The target is the BRCT domain of DNA ligase from Vibrio cholerae serotype O1.

Target sequence: AVDSALAGKIVVLTGSFTQLSRNDAKAALQALGAKVTGSVSKNTDIVFAGEAAGSKLAKATELGIQVFDEQALIEFLK

Starting nanobody, numbered sequentially along the chain: QVQLQESGGGLVQAGDSLRLSCAASGRTSSISAMGWFRQAPGKEREFVAGIYTIVGKPHYADFVKGRFTISRDNVKNTVYLQMNSLKPEDTAVYYCAAAVIGGLRGLEEEYDYWGQGTQVTVSS

This is the structural model for those sequences.
Amino acid sequence: AVDSALAGKIVVLTGSFTQLSRNDAKAALQALGAKVTGSVSKNTDIVFAGEAAGSKLAKATELGIQVFDEQALIEFLK
Amino acid sequence: QVQLQESGGGLVQAGDSLRLSCAASGRTSSISAMGWFRQAPGKEREFVAGIYTIVGKPHYADFVKGRFTISRDNVKNTVYLQMNSLKPEDTAVYYCAAAVIGGLRGLEEEYDYWGQGTQVTVSS
């Protein structure tokens, strides 16, 4: 796990995850010091996007915010 | 909107080391993964190594096992491939690639931007 790089980061989870529950992902991210929020803003540092991510993914792309898929999220939490 | 420029290729002897560099410029803030692929004559392009632009462990193809190291300079948006113990079978054009949606599955189609390639030739 790479915990120091996520500390203090503002993170959004969006879309459907197939391997990791949203609650488990949120708890693990919070344990690494991330602030998990419900909407994408210019202050968002990272978006983790599962299937069917919708408007939050589009907004992240428009704002130039880094996006990672579910596999990357699982790896970041190890 | 992202440009990738490789450098560092060349002709070396088997057993030598070589360090490749890939500088990213343009709209780099949305790039979430960078990596290296290679293509030997008559073969398909294959994944070598990849790294996320924020956190995470590097990923390597099985054939690399211990010989190559990928690293990243966060400030310069530059990725490096340190290649040690080079073998003639490592001869190929090496391409830098970058992905908007970060995943290191090693699939060519997941990368959005590609460099022009740099030739590495390893003689016996």

All structures here are computed, and every statement about binding is a prediction drawn from a modelled interface, not a measurement.

The first mutant is G102F, in the binder's CDR3. The glycine forms backbone-to-backbone hydrogen bonds with V67 and D69 in a loop of the target. Predicted binding is reduced, and the starting design remains the baseline. The model cannot place the mutant with confidence, so there are no new contacts to read. Glycine lets a chain approach closely and adopt angles that other residues resist, and the backbone pairing may need either property.

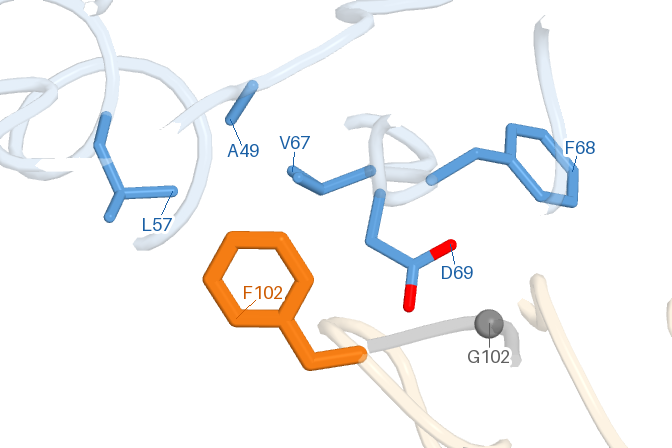
G102F near target L57, V67, F68 and D69, with the old side chain in gray, the new one in orange and target residues in blue. Here and below, any dashes link polar atoms that lie close in one sampled model; the description keeps to bonds found in a majority of the models.

Next comes S32Y+Y52H. In CDR1, S32 hydrogen-bonds to the backbone of target V67 and lies against F68. In CDR2, Y52 packs against target F68, A72, E75 and F76 and hydrogen-bonds to E75. The predicted effect is negative, and no reliable pose emerges. Both changes disturb residues that meet target F68, one adding bulk and the other removing it, so either could be responsible.

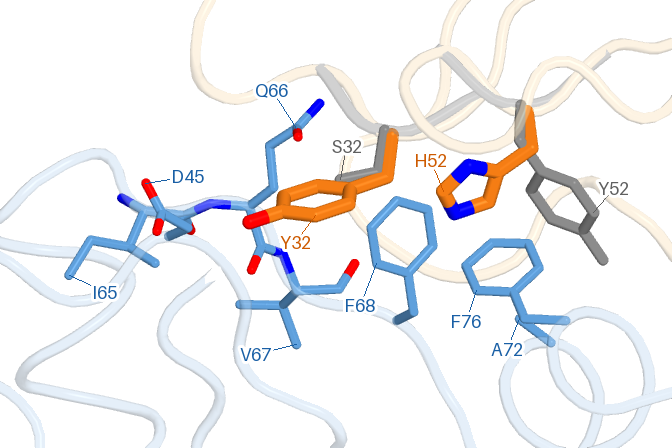
S32Y+Y52H laid onto the baseline pose, near target Q66, V67, F68, A72 and F76.

S29R+Y52L alters a CDR1 serine that only grazes target G64 and Q66, along with the same CDR2 tyrosine. The modelled interface deteriorates, and the binder's position becomes uncertain. Leucine is hydrophobic, but it has neither a flat ring to lay against the target nor a hydroxyl for target E75. That is a plausible cause, although the arginine may also contribute.

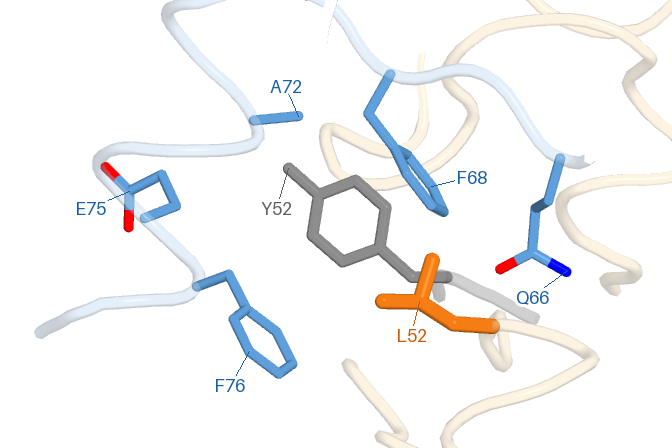
Y52L with target Q66, F68, A72, E75 and F76.

S29Y+G102N again replaces the lightly touching serine, this time with the glycine that pairs with the target backbone. Predicted binding is reduced, with no dependable pose. Asparagine tolerates some of the backbone angles that glycine does, but it still brings a side chain into a close approach. Crowding there would agree with G102F, though the effect of S29Y cannot be separated out.

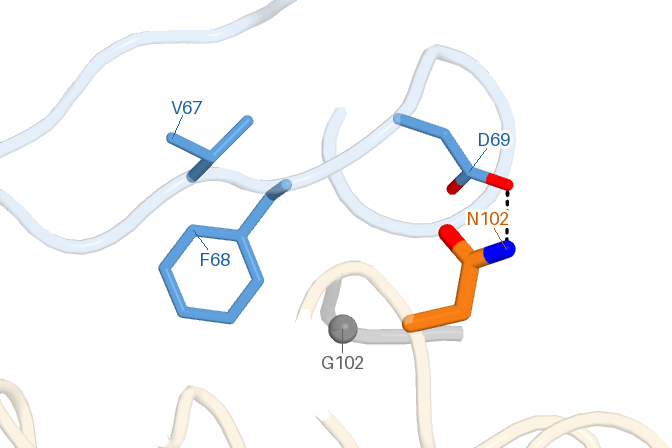
G102N with target V67, F68 and D69.

Y111F removes the hydroxyl from a CDR3 tyrosine that has no steady contact with the target. The modelled interface improves, and Y111F enters the baseline. The phenylalanine makes no steady contact either, and binder R105 stops packing against target Q71. The contacts do not explain the gain, which may come indirectly from how CDR3 settles.

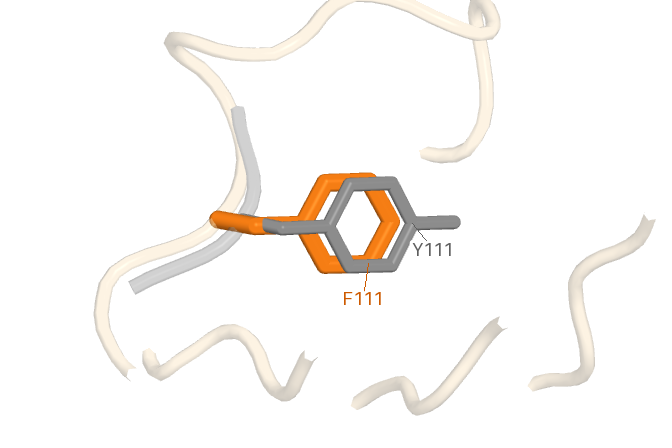
Y111F, with no target residue close enough to be drawn.

S32R puts a long, positively charged side chain in place of the serine that bonds to the backbone of target V67 and touches F68. The predicted effect is strongly negative, and the mutant has no trustworthy pose. Serine can hydrogen-bond only at short range, which suggests that the two chains are close here and leave little room for arginine.

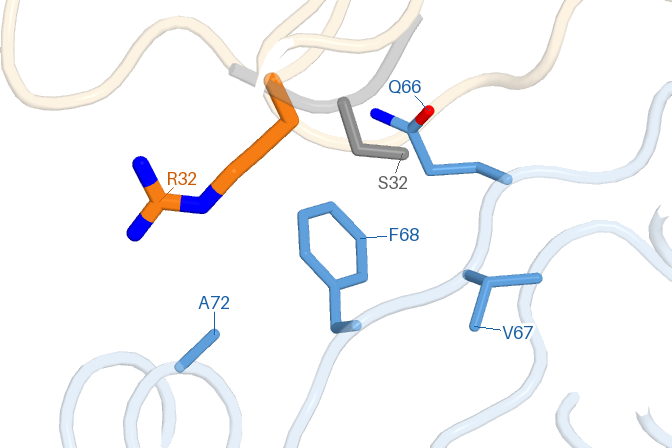
S32R with target Q66, V67, F68 and A72.

S32Y now appears alone, replacing that same serine beside target V67 and F68. Predicted binding is sharply reduced, again without a settled pose. Tyrosine keeps a hydroxyl but holds it much farther from the backbone, at the end of a rigid ring, so size is the likely problem. This change could have been enough to account for the earlier result with S32Y+Y52H.

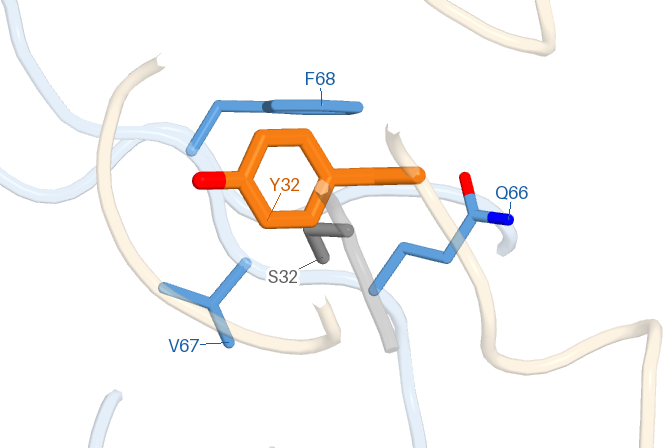
S32Y with target Q66, V67 and F68.

R27F changes a CDR1 arginine that hydrogen-bonds to the backbone of E62, in a target helix. The modelled interface deteriorates. The phenylalanine finds no steady contact, and its ring cannot donate a hydrogen bond. This position probably benefits from a long polar side chain that can reach the target backbone.

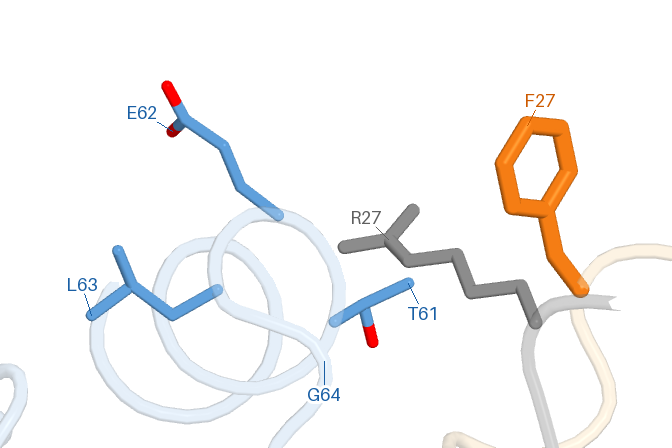
R27F with target T61, E62, L63 and G64.

V55I+R105S involves two binder loops. V55 in CDR2 packs against target A5 and F76, while R105 in CDR3 forms a salt bridge with target D69 in the current baseline. The predicted effect is negative. I55 keeps the valine's contacts and adds target L6, and binder I54 now reaches target I46, but S105 has no steady contact. The lost salt bridge probably outweighs the extra hydrophobic packing, although neither change is tested alone.

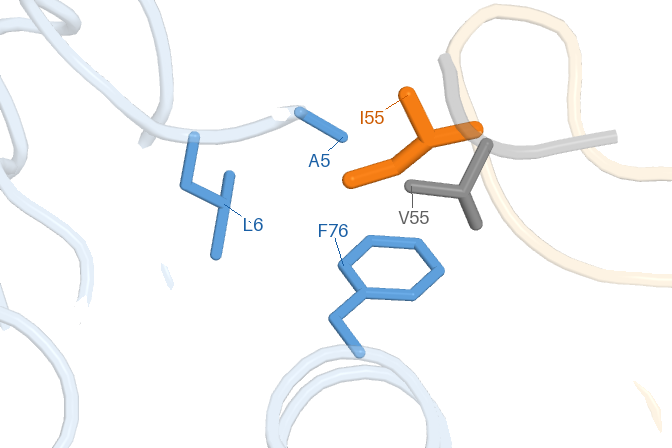
V55I with target A5, L6 and F76.

L104I moves the branch point of a CDR3 side chain that makes no steady contact with the target. Predicted binding is improved, and the baseline becomes L104I+Y111F. The backbone of I104 hydrogen-bonds to target Q71, and binder R105 packs against Q71 once more. Isoleucine branches close to the main chain and restricts its angles, so it may help by holding the loop in a shape that presents these groups to the target.

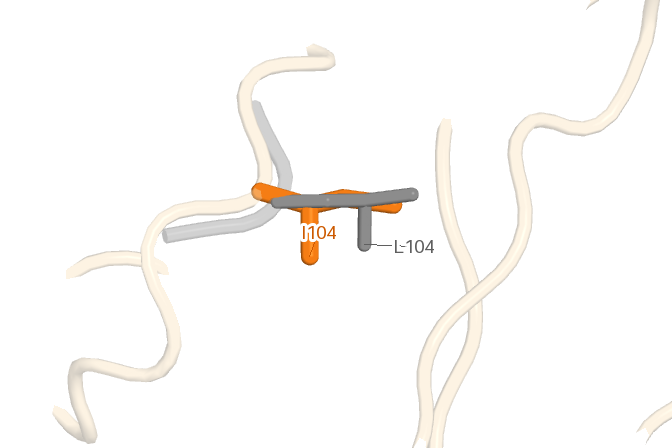
L104I, with no target residue close enough to be drawn.

G102R+I104L replaces the glycine paired with target V67 and D69 and returns the isoleucine, whose backbone bonds to target Q71, to leucine. The modelled interface deteriorates badly, and no confident placement remains. Leucine is already known to be the less favored residue at 104, but earlier designs dock with it, which casts suspicion on the arginine. Any attraction to the acidic target D69 evidently fails to compensate.

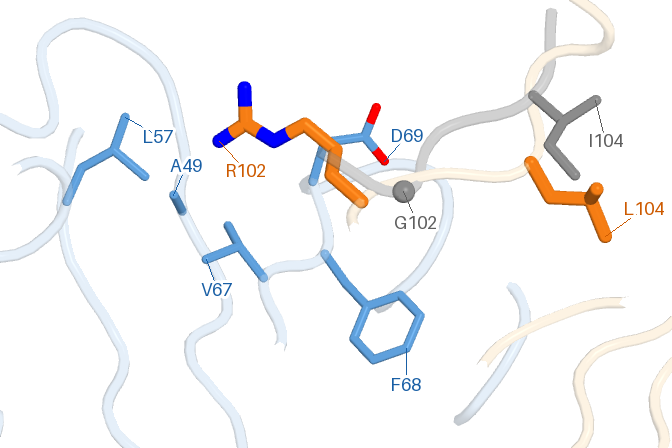
G102R+I104L with target L57, V67, F68 and D69.

Y52W enlarges the aromatic residue that sits against target F68, A72, E75 and F76. Predicted binding is greatly reduced, and the pose is no longer well defined. Tryptophan offers more surface, but its ring system is wider and its hydrogen-bond donor sits in a different place. The site seems to require a particular shape, and may also depend on the tyrosine hydroxyl reaching target E75.

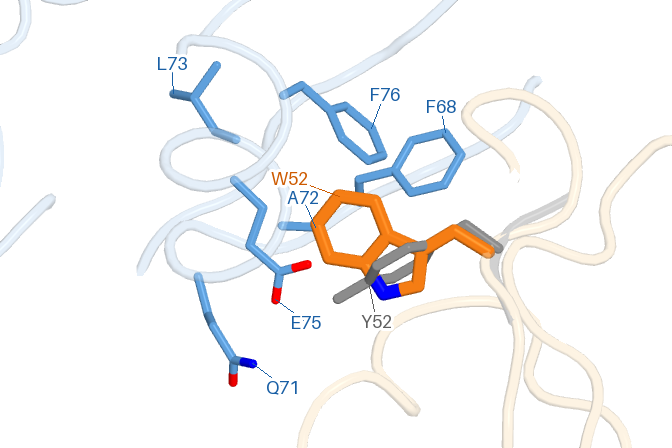
Y52W laid onto the baseline pose, near target F68, Q71, A72, E75 and F76.

I101L swaps a CDR3 isoleucine, packed against target L57 and V67, for its isomer. The predicted effect is negative by a wide margin, and the model gives no reliable pose. Size and hydrophobicity hardly differ, so branching is the likely issue. Leucine may fit these target residues poorly, or it may shift the neighboring binder G102 out of its backbone pairing.

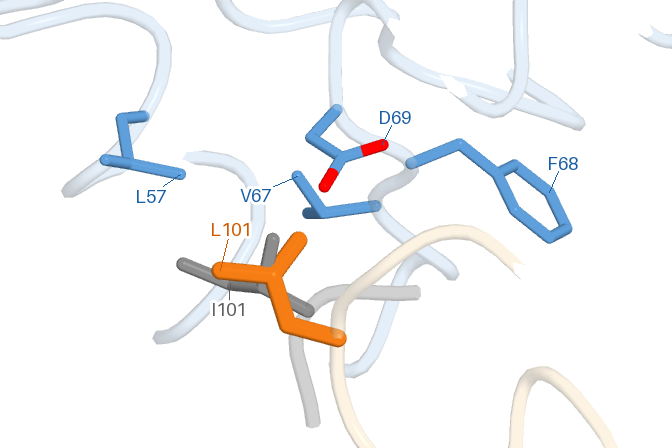
I101L with target L57, V67, F68 and D69.

S32F+V55F places aromatic rings at the serine beside target V67 and F68 and at the valine touching target A5 and F76. The modelled interface deteriorates severely, leaving the binder's placement uncertain. Phenylalanine at 32 is bulky, like arginine and tyrosine, and also lacks a hydrogen-bonding side chain. It could explain the whole loss, so this mutant says little about V55F.

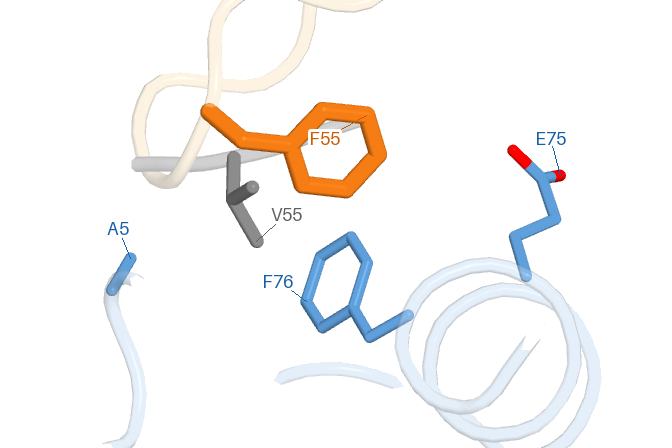
V55F laid onto the baseline pose, near target A5, E75 and F76.

Y52S shrinks the tyrosine that covers target F68, A72 and F76 and bonds to E75. Predicted binding is heavily reduced, with no credible pose. Serine retains a hydroxyl but is probably too short to reach target E75, and it gives up the ring's packing. Together with the histidine, leucine and tryptophan mutants, this suggests that tyrosine's combination of shape and polar reach is hard to replace.

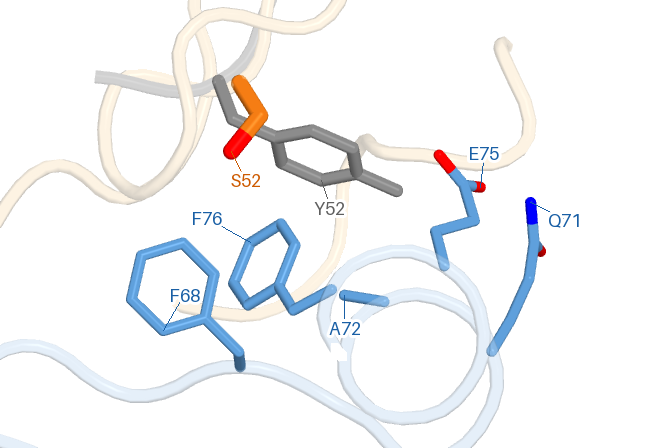
Y52S laid onto the baseline pose, near target F68, Q71, A72, E75 and F76.

G103V adds a branched side chain to a CDR3 glycine that only brushes target D69. The predicted effect is strongly negative, and the mutant cannot be docked with confidence. So light a contact hardly accounts for the loss. The glycine more likely permits a bend between binder G102 and I104, both of which use their backbones to bond to the target.

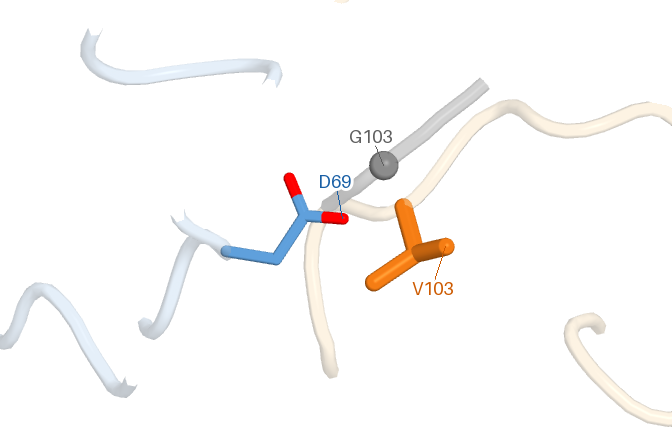
G103V with target D69.

I54L+K57E makes both its changes in CDR2. I54 packs against target F68 and F76, whereas K57 has no steady contact. The predicted effect is positive, and both changes join L104I and Y111F in the baseline. L54 keeps the phenylalanine contacts and extends to target A5 and I46, while binder V55 loses its contact with A5. E57 has no steady partner. Leucine branches farther from the backbone and may fill this hydrophobic patch better, but the charge reversal could also contribute, so neither change can be credited alone.

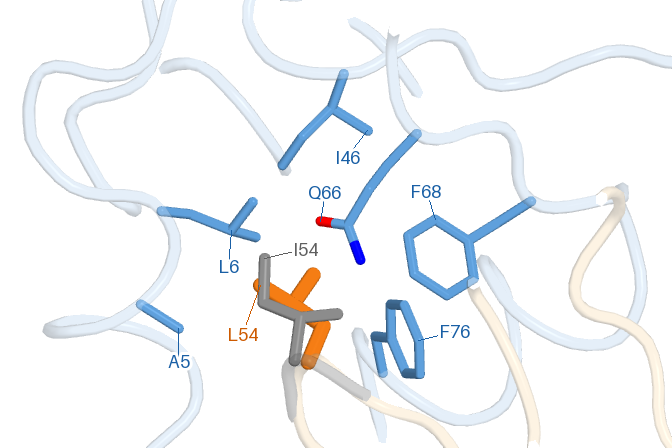
I54L with target A5, L6, I46, Q66, F68 and F76.

S30L+G56Y enlarges two small residues: S30 in CDR1 rests against target G64, and G56 in CDR2 just skims target F76. Predicted binding is much reduced, and no dependable pose is found. Leucine could crowd the target loop, or losing the glycine could distort CDR2. This mutant cannot distinguish the two explanations.

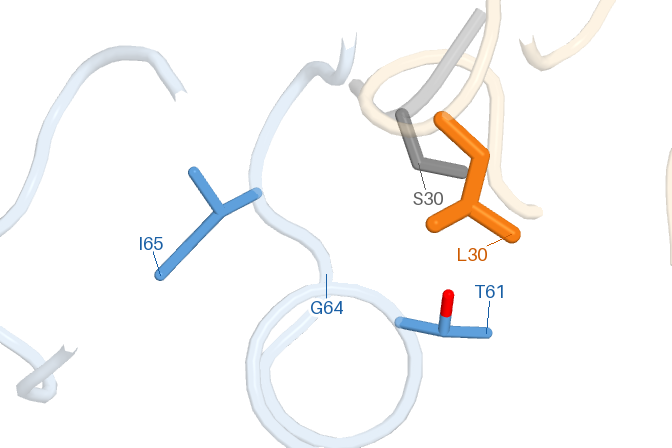
S30L with target T61, G64 and I65.

T53P replaces a CDR2 threonine that hydrogen-bonds to target Q66. The modelled interface deteriorates, so the baseline stands. P53 has no steady contact, and packing is also lost between binder Y52 and target E75, binder L54 and target F76, and binder I101 and target L57. Proline removes the hydroxyl and constrains the backbone, and the spread of these losses suggests that the loop, or the whole binder, shifts.

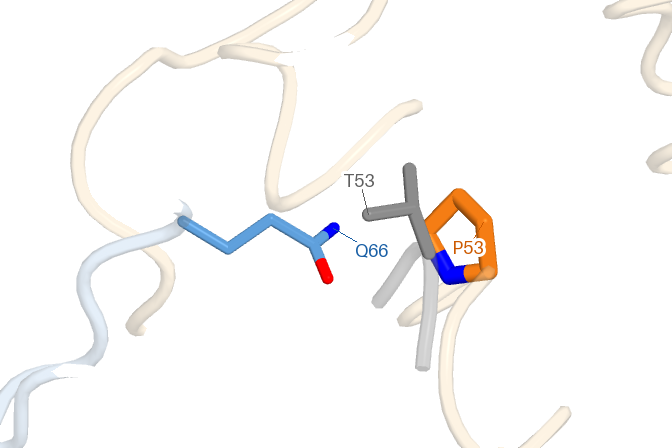
T53P with target Q66.

The best design overall is I54L+K57E+L104I+Y111F. Its predicted binding is greatly improved over the starting design, and its interface is modelled with confidence.

Final sequence: QVQLQESGGGLVQAGDSLRLSCAASGRTSSISAMGWFRQAPGKEREFVAGIYTLVGEPHYADFVKGRFTISRDNVKNTVYLQMNSLKPEDTAVYYCAAAVIGGIRGLEEEFDYWGQGTQVTVSS

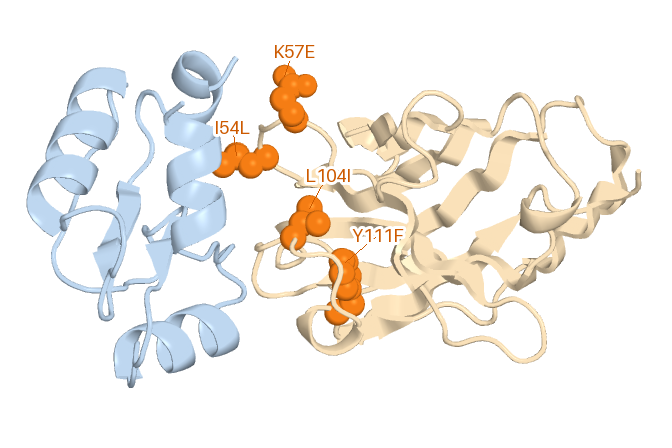
The whole final complex, with the target in pale blue, the binder in pale orange and the side chains that differ from the start as orange spheres.

The predictions favor a binder that lies closely along the target loop from G64 to D69 and meets it with hydrogen bonds. Binder S30 rests on target G64, the I31 backbone and T53 bond to target Q66, S32 bonds to the backbone of target V67, and G102 pairs with target V67 and D69. This calls for a small polar residue at binder position 32, threonine at 53, and glycine at both 102 and 103.

On the target's hydrophobic surface, the predictions favor a precise fit. Binder Y52 covers target F68, A72 and F76 and, along with binder H59, hydrogen-bonds to target E75. Medium-sized aliphatic residues do the rest: binder L54 against target A5, I46, F68 and F76, binder V55 against target V2 and F76, and binder I101 against target L57 and V67. Near target D69 and Q71, the preferred arrangement is isoleucine at binder position 104, with its backbone bonded to Q71, and arginine at 105, which forms a salt bridge with D69 and bonds to Q71. Arginine is also favored over phenylalanine at binder position 27.

The changes to avoid, on these predictions, are bulk at binder position 32, side chains at 102 or 103, replacement of Y52, proline at 53 and leucine at 101. Even leucine and isoleucine are not interchangeable against this target, and which is favored depends on the position.